Interviewer: What is the target, and where does the binder sit on it?

Designer: It is a lysozyme inhibitor LprI-like N-terminal domain-containing protein from an unclassified Sphingomonas, possibly just one domain of it. The site is largely helical, with flanking loops, and mixes hydrophobic and acidic side chains.

Interviewer: The target sequence is MLIAGGLGSAPVAAGAQQDVTTGFSRAYQACIIYGETHNTIAIPQSECDARELRAQDARLNTAYKAVVARLSPARKADLRTDERNWILARDHKCAKLPDPDLTTECKINETIKRTAYLRRYK

The starting binder, a 68-residue minibinder, is QTLLNLDNKLFIAEKVARIIVKLPKKEEKTEKVIDKVLKEFLKDNDIPASEEQKEKIKEFIKELLKKQ

How do they meet?

Designer: The binder's first helix makes most of the contact. Its F11 lies against target F24, Y28, Q29, I32 and I33, while its K15, R18 and K22 pair with acidic residues. The second helix and the following loop touch target F24, K113 and T22. All structures and outcomes here are computed predictions about the interface, not measurements.

Interviewer: Each step is compared with the current lead, initially the starting binder. What does N8Q/L10K/N45L do?

Designer: It ranks far worse, with no reliable binding pose. In the lead, N8 hydrogen-bonds to target D19, L10 rests on target I33, and N45 on target F24. A charged lysine may suit I33 poorly, but the changes come together.

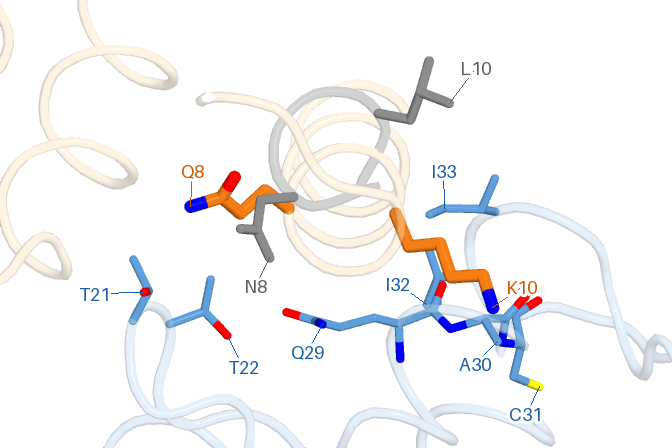
N8Q and L10K overlaid on the lead's pose near target T22, Q29 and I33, with old side chains gray, new ones orange and target residues blue. Here and below, any dashes link polar atoms that lie close in one sampled model; the text follows the consensus of the predictions, so the two can differ.

Interviewer: And E14Y/F41Y/I47V?

Designer: Predicted affinity falls sharply. Y14 reaches target I32 and I33 but gives up the glutamate's hydrogen bond to target Q45. Y41 only grazes the target, and the shorter V47 loses target T22. Binder R18, K22 and P24 also shed contacts, suggesting a wider shift.

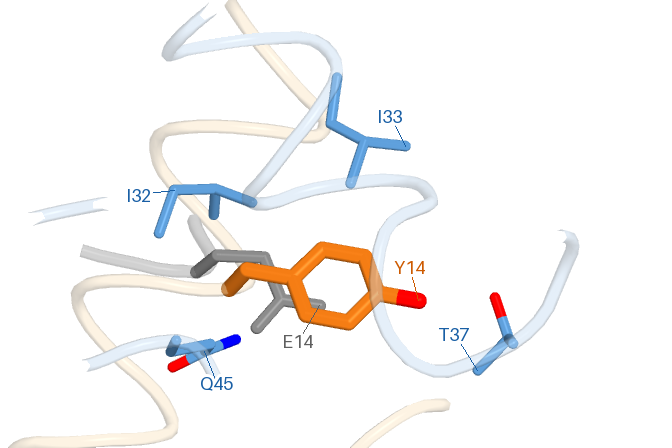
E14Y beside target I32, I33 and Q45.

Interviewer: What about K15M/N45L/K56E?

Designer: This is predicted to be advantageous and becomes the current lead. K15 had a hydrogen bond to target Y28 and a salt bridge to E105; methionine instead packs against both and against I32. L45 keeps target F24 and adds N109, while E56 makes no lasting contact. Binder D44 gains a salt bridge to target K113, though links from the binder to target Q45 and D101 are lost. Covering hydrophobic surface plausibly outweighs those losses, but no single change can take the credit.

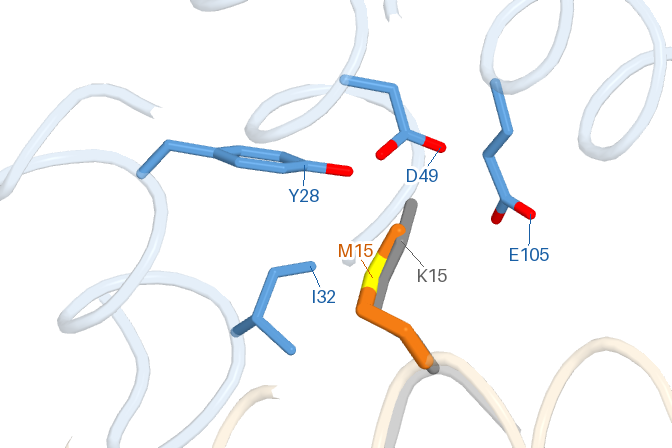
K15M among target Y28, I32 and E105.

Interviewer: How does I19E/D44F/L45I/I47T fare?

Designer: It ranks much worse, and the binder finds no dependable placement. D44F removes the charge that pairs with target K113, and I19E puts an acid near target E105, where repulsion is plausible. The other changes alter side chains resting on target F24 and T22.

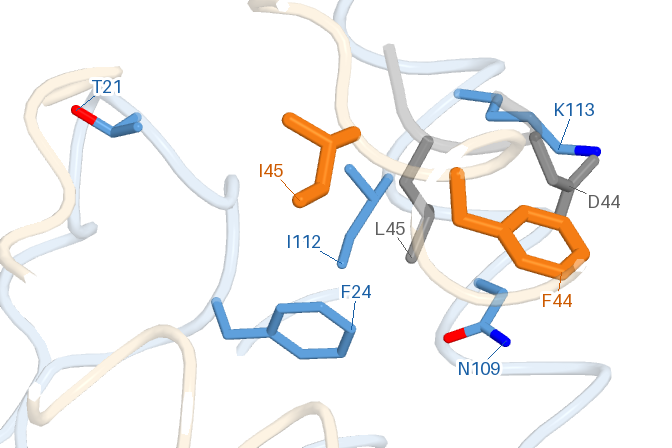
D44F and L45I overlaid on the lead's pose near target F24, N109 and K113.

Interviewer: What happens with E14D/K22Q/P48L?

Designer: The combination is predicted to be severely damaging, leaving the pose uncertain. Binder K22 forms salt bridges with target D99 and D101, which neutral glutamine cannot do. Aspartate also has less reach toward target I32 than E14, while P48 only brushed target T21.

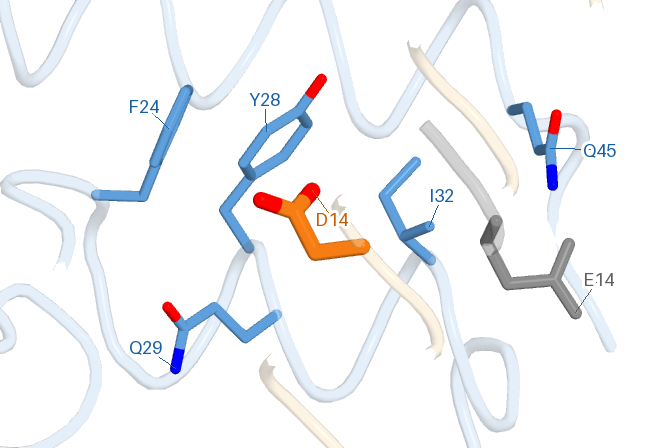
E14D overlaid on the lead's pose near target Y28, I32 and Q45.

Interviewer: And D7Y/N8R/L10V/R18Y?

Designer: Predicted affinity drops steeply, with no trustworthy pose. Tyrosine cannot replace binder R18's salt bridges to target D49 and E105. The other changes disturb residues that meet target D19, I33 and Y34, so the cause may be shared.

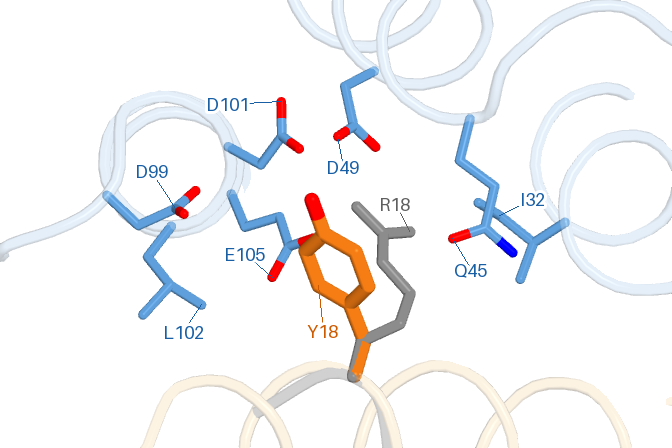
R18Y overlaid on the lead's pose near target Q45, D49 and E105.

Interviewer: What does T2N/E14I/P24Y/K25P do?

Designer: Predicted affinity rises, and this becomes the current lead. Only position 14 touches the target steadily: glutamate lay against target I32, whereas isoleucine covers I32, I33 and E36. A compact hydrophobic side chain probably suits that surface better than an acid, though the loop changes may contribute. Binder R18 trades its salt bridge with target E105 for one with E36. Binder N8 gains a hydrogen bond to target Q29, D7 loses its bond to target Y34, and L23 settles against target P98.

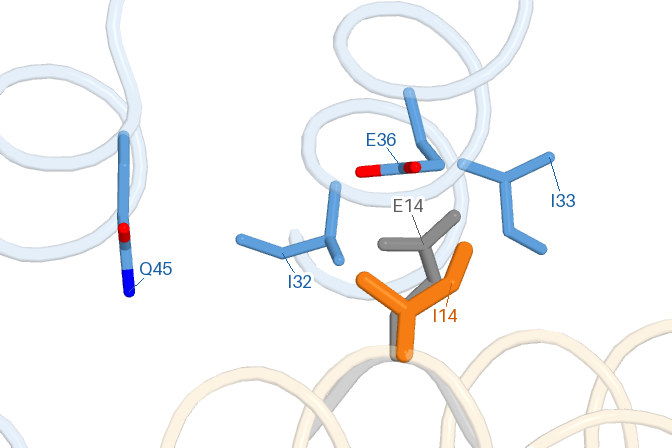
E14I beside target I32, I33 and E36.

Interviewer: How about N8Q/V33L/K54I?

Designer: It is predicted to be tolerated, ranking about level, so the lead stays. Q8 keeps the hydrogen bond to target D19 and the contact with T22, losing only the bond to Q29, which therefore seems dispensable. Binder positions 33 and 54 have no lasting target contact.

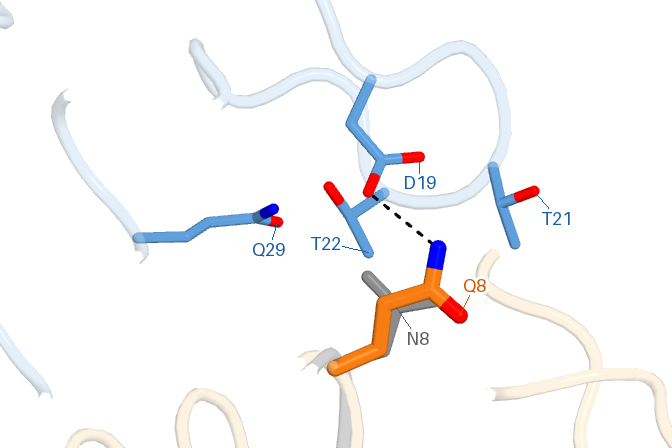
N8Q near target D19, T22 and Q29.

Interviewer: And F11W/L45E/I47L?

Designer: That ranks far worse. The bulkier W11 keeps most of phenylalanine's partners but loses target I33. E45 leaves target F24, as might be expected of a charge beside an aromatic ring, while L47 still meets target T22. Binder M15 and F41 also lose target Y28 and F24 respectively, so the hydrophobic packing appears to loosen broadly.

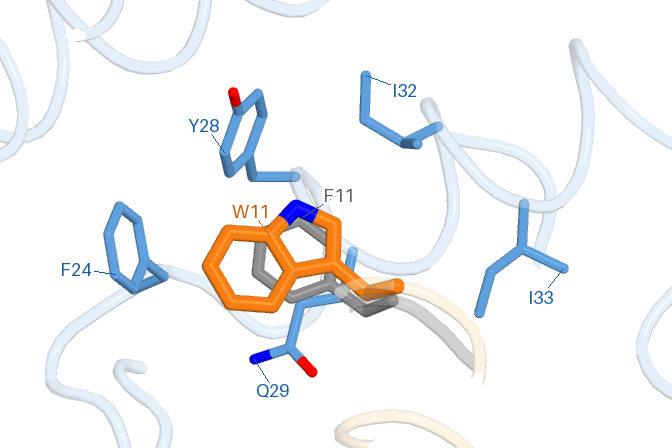
F11W among target F24, Y28, I32 and I33.

Interviewer: What comes of L6P/N8Q/Q53D?

Designer: Predicted affinity is essentially unchanged, and the lead is kept. Q8 again holds target D19 and T22 without Q29. Binder positions 6 and 53 make no steady contact. Proline often disrupts helices, but may cost little this near the start of one.

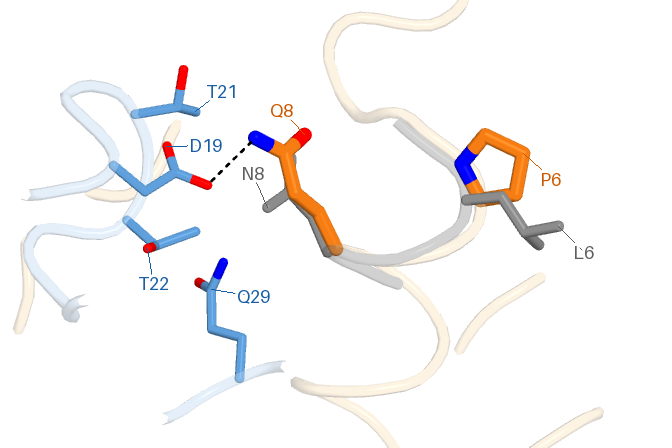
N8Q and L6P, with target D19, T22 and Q29.

Interviewer: What about F11Y/R18E/L23K/L45V?

Designer: It is predicted to be highly damaging, and no convincing pose emerges. R18E turns a salt bridge with target E36 into likely repulsion. L23K puts a charge where leucine met target P98 and L102, F11Y adds a hydroxyl in a largely hydrophobic patch, and L45V shortens the reach toward target F24.

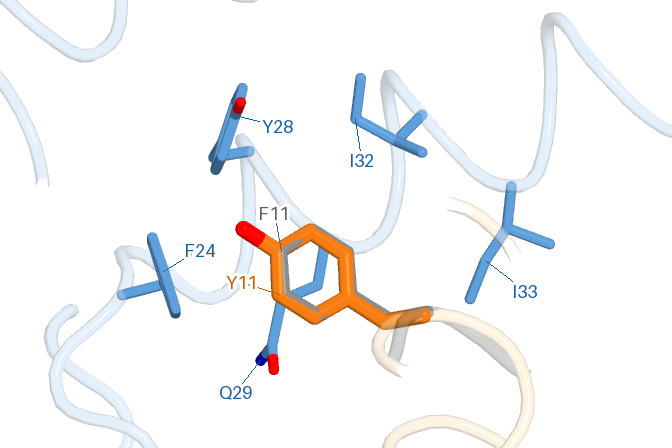
F11Y overlaid on the lead's pose among target F24, Y28, I32 and I33.

Interviewer: And K9R/K58V/E63K?

Designer: The design ranks about the same, so the lead stands. None of these binder positions touches the target consistently before or after, which probably explains the indifference.

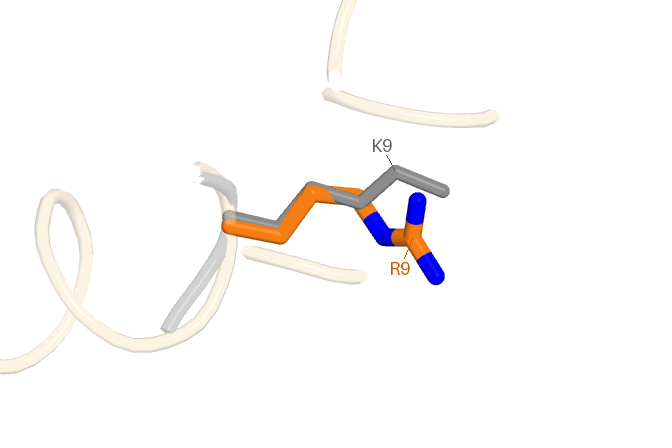
K9R, with no target residue close enough to be drawn.

Interviewer: How does K43D/K54I/F60L compare?

Designer: These changes are predicted to be tolerated, without displacing the lead. Old and new side chains alike stay off the target, even at binder position 43, where the charge reverses.

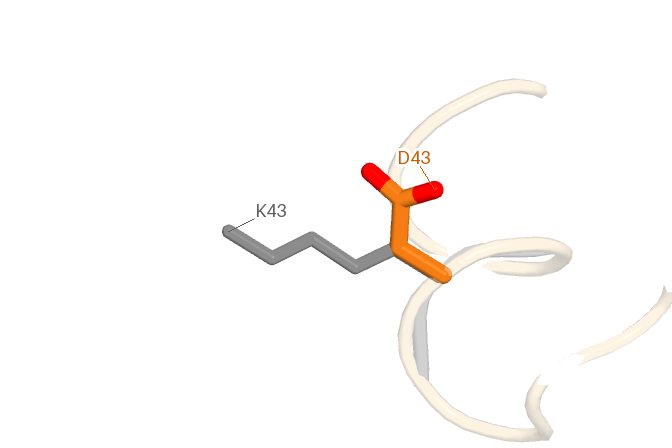
K43D, with no target residue near enough to show.

Interviewer: What does N8Y/F11S/I14D/M15H do?

Designer: Predicted affinity falls a long way, and the pose becomes unreliable. Binder F11, I14 and M15 together cover the surface around target Y28, I32 and I33. Making them all polar probably dismantles that packing, while N8Y removes the amide that bonds to target D19.

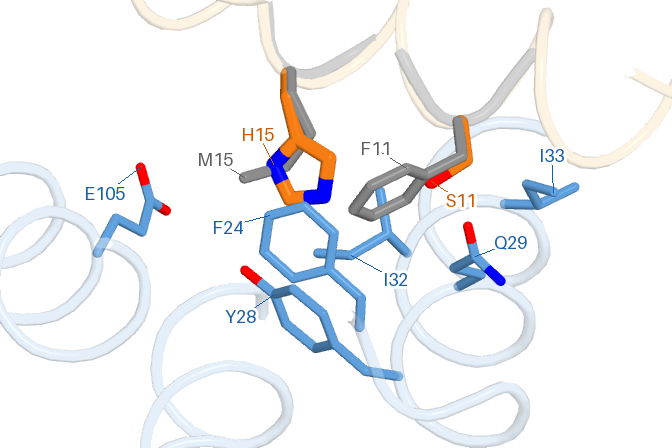
F11S and M15H overlaid on the lead's pose near target F24, Y28, I32 and E105.

Interviewer: And L4F/M15F/D44N/L45Q?

Designer: It ranks worse. F4 gains packing on target T21. F15 reaches target F24 and N109 but lets go of I32. N44 reduces the salt bridge with target K113 to a hydrogen bond, and Q45 in the binder leaves target F24 to bond with the backbone of N109. The new contacts apparently do not repay those losses.

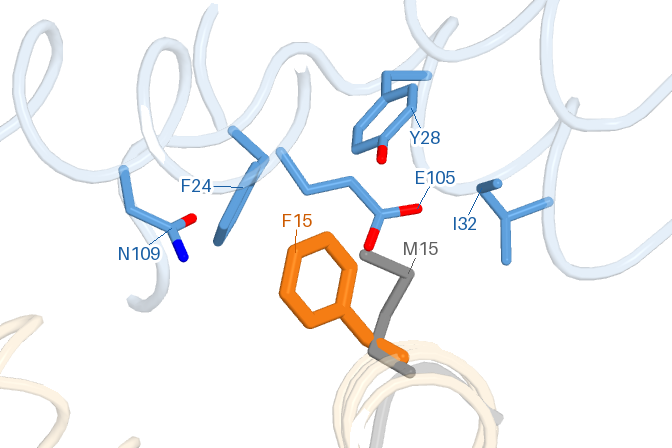
M15F among target F24, Y28, I32 and N109.

Interviewer: What about L4F/N8F/I19V/L45Q?

Designer: Here predicted affinity falls heavily. F8 keeps target T22 but cannot hydrogen-bond to D19 or Q29. Binder Q45 touches target F24 and bonds to N109, F4 has no steady contact, and V19 remains marginal. Binder L10 and P48 lose target I33 and T21. Since the N8Q variants cope without Q29, the D19 bond is a plausible suspect, though it is not isolated.

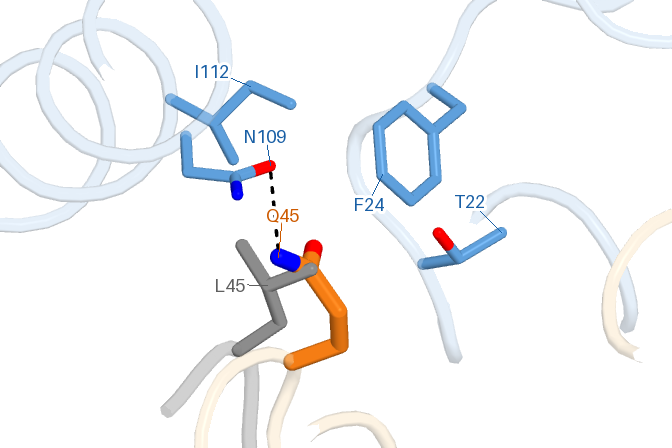
L45Q near target F24, N109 and I112.

Interviewer: How does F11Q/R18Q/L23V do?

Designer: It is predicted to be very damaging. Q11 retains target F24 and Q29 but loses Y28, I32 and I33. Q18 cannot form the salt bridge with target E36, and V23 scarcely reaches target P98 and L102. Each replacement seems too short or too polar for its predecessor's job.

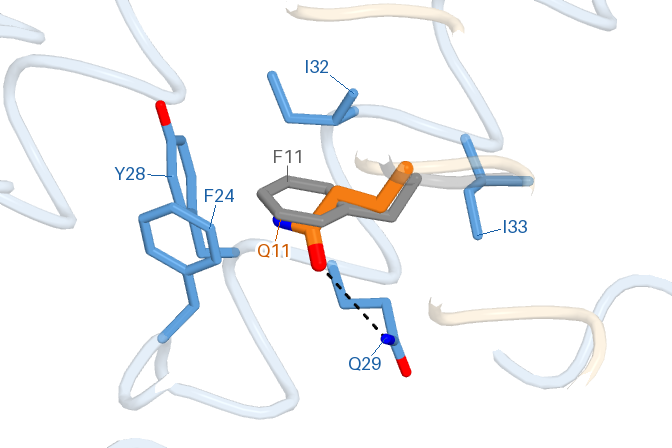
F11Q beside target F24, Y28, Q29 and I32.

Interviewer: And K22N/F41L/P48S?

Designer: The result ranks far below the lead. N22 keeps only target L102, giving up the salt bridges to D99 and D101 and a hydrogen bond to target Q45. L41 loses target F24, S48 loses target T21, and binder M15 slips off target Y28 and I32. As with K22Q, the missing positive charge may matter, but other changes accompany it both times.

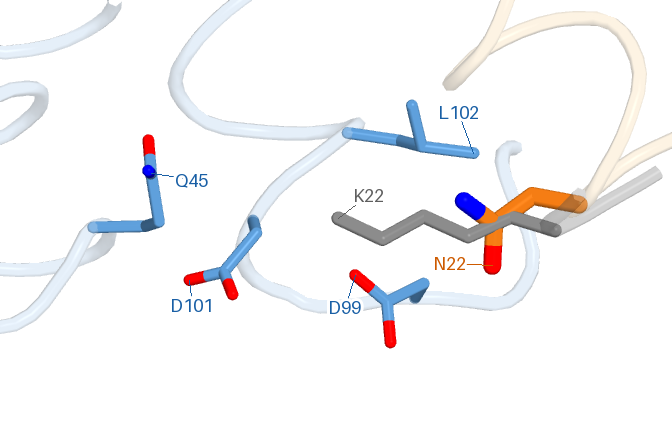
K22N near target Q45, D99, D101 and L102.

Interviewer: What happens with M15I/R18L/F41W/K67H?

Designer: Predicted affinity falls sharply. Branched I15 only skims target Y28, where methionine also reached I32 and E105, suggesting that shape matters as well as hydrophobicity. L18 keeps target Q45 but loses the salt bridge to E36. W41 comes off target F24, H67 loses a faint touch on E36, and binder K22 loses its salt bridge to target D99.

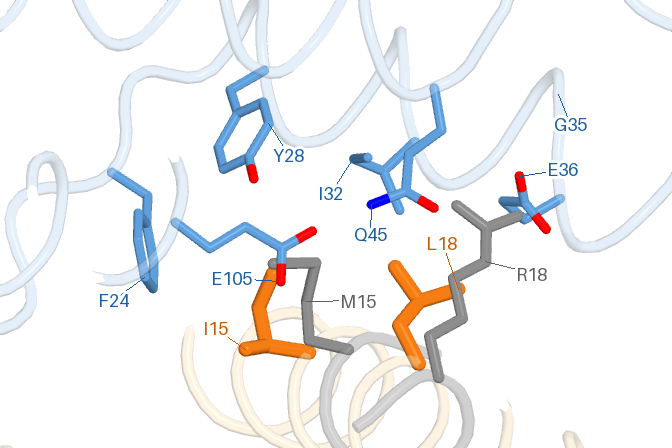
M15I and R18L near target Y28, I32, E36 and Q45.

Interviewer: Which design comes out best overall?

Designer: The one carrying K15M/N45L/K56E and T2N/E14I/P24Y/K25P. It ranks better than the start, and its interface is confidently predicted.

Its sequence is QNLLNLDNKLFIAIMVARIIVKLYPKEEKTEKVIDKVLKEFLKDLDIPASEEQKEEIKEFIKELLKKQ

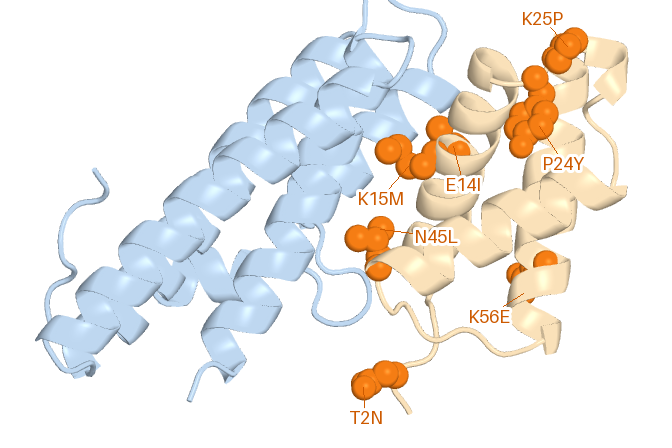
The whole final complex, with the target pale blue, the binder pale orange and side chains that differ from the start as orange spheres.

Interviewer: So what does this target want from a binder?

Designer: The predictions favor a well-fitted hydrophobic center with charged and polar edges, although grouped changes make each position's role an inference. Binder F11, I14 and M15, helped by L10, cover the patch around target Y28, I32 and I33. Binder F41 and L45 join F11 on target F24, and L23 covers target P98 and L102.

Around these, the predictions favor long, positive side chains at binder positions 18 and 22, facing target E36, D99 and D101. They also favor an amide at position 8 for target D19, and an aspartate at 44 for target K113. Positions away from the interface, such as 9, 43, 54 and 58, appear permissive.

What they disfavor is removing or reversing those positive charges, putting polar or charged groups into the hydrophobic patches, and assuming any hydrophobic residue will do. Variants with larger rings at binder positions 11, 14, 15 or 41 all rank worse, so fit seems to count for more than bulk.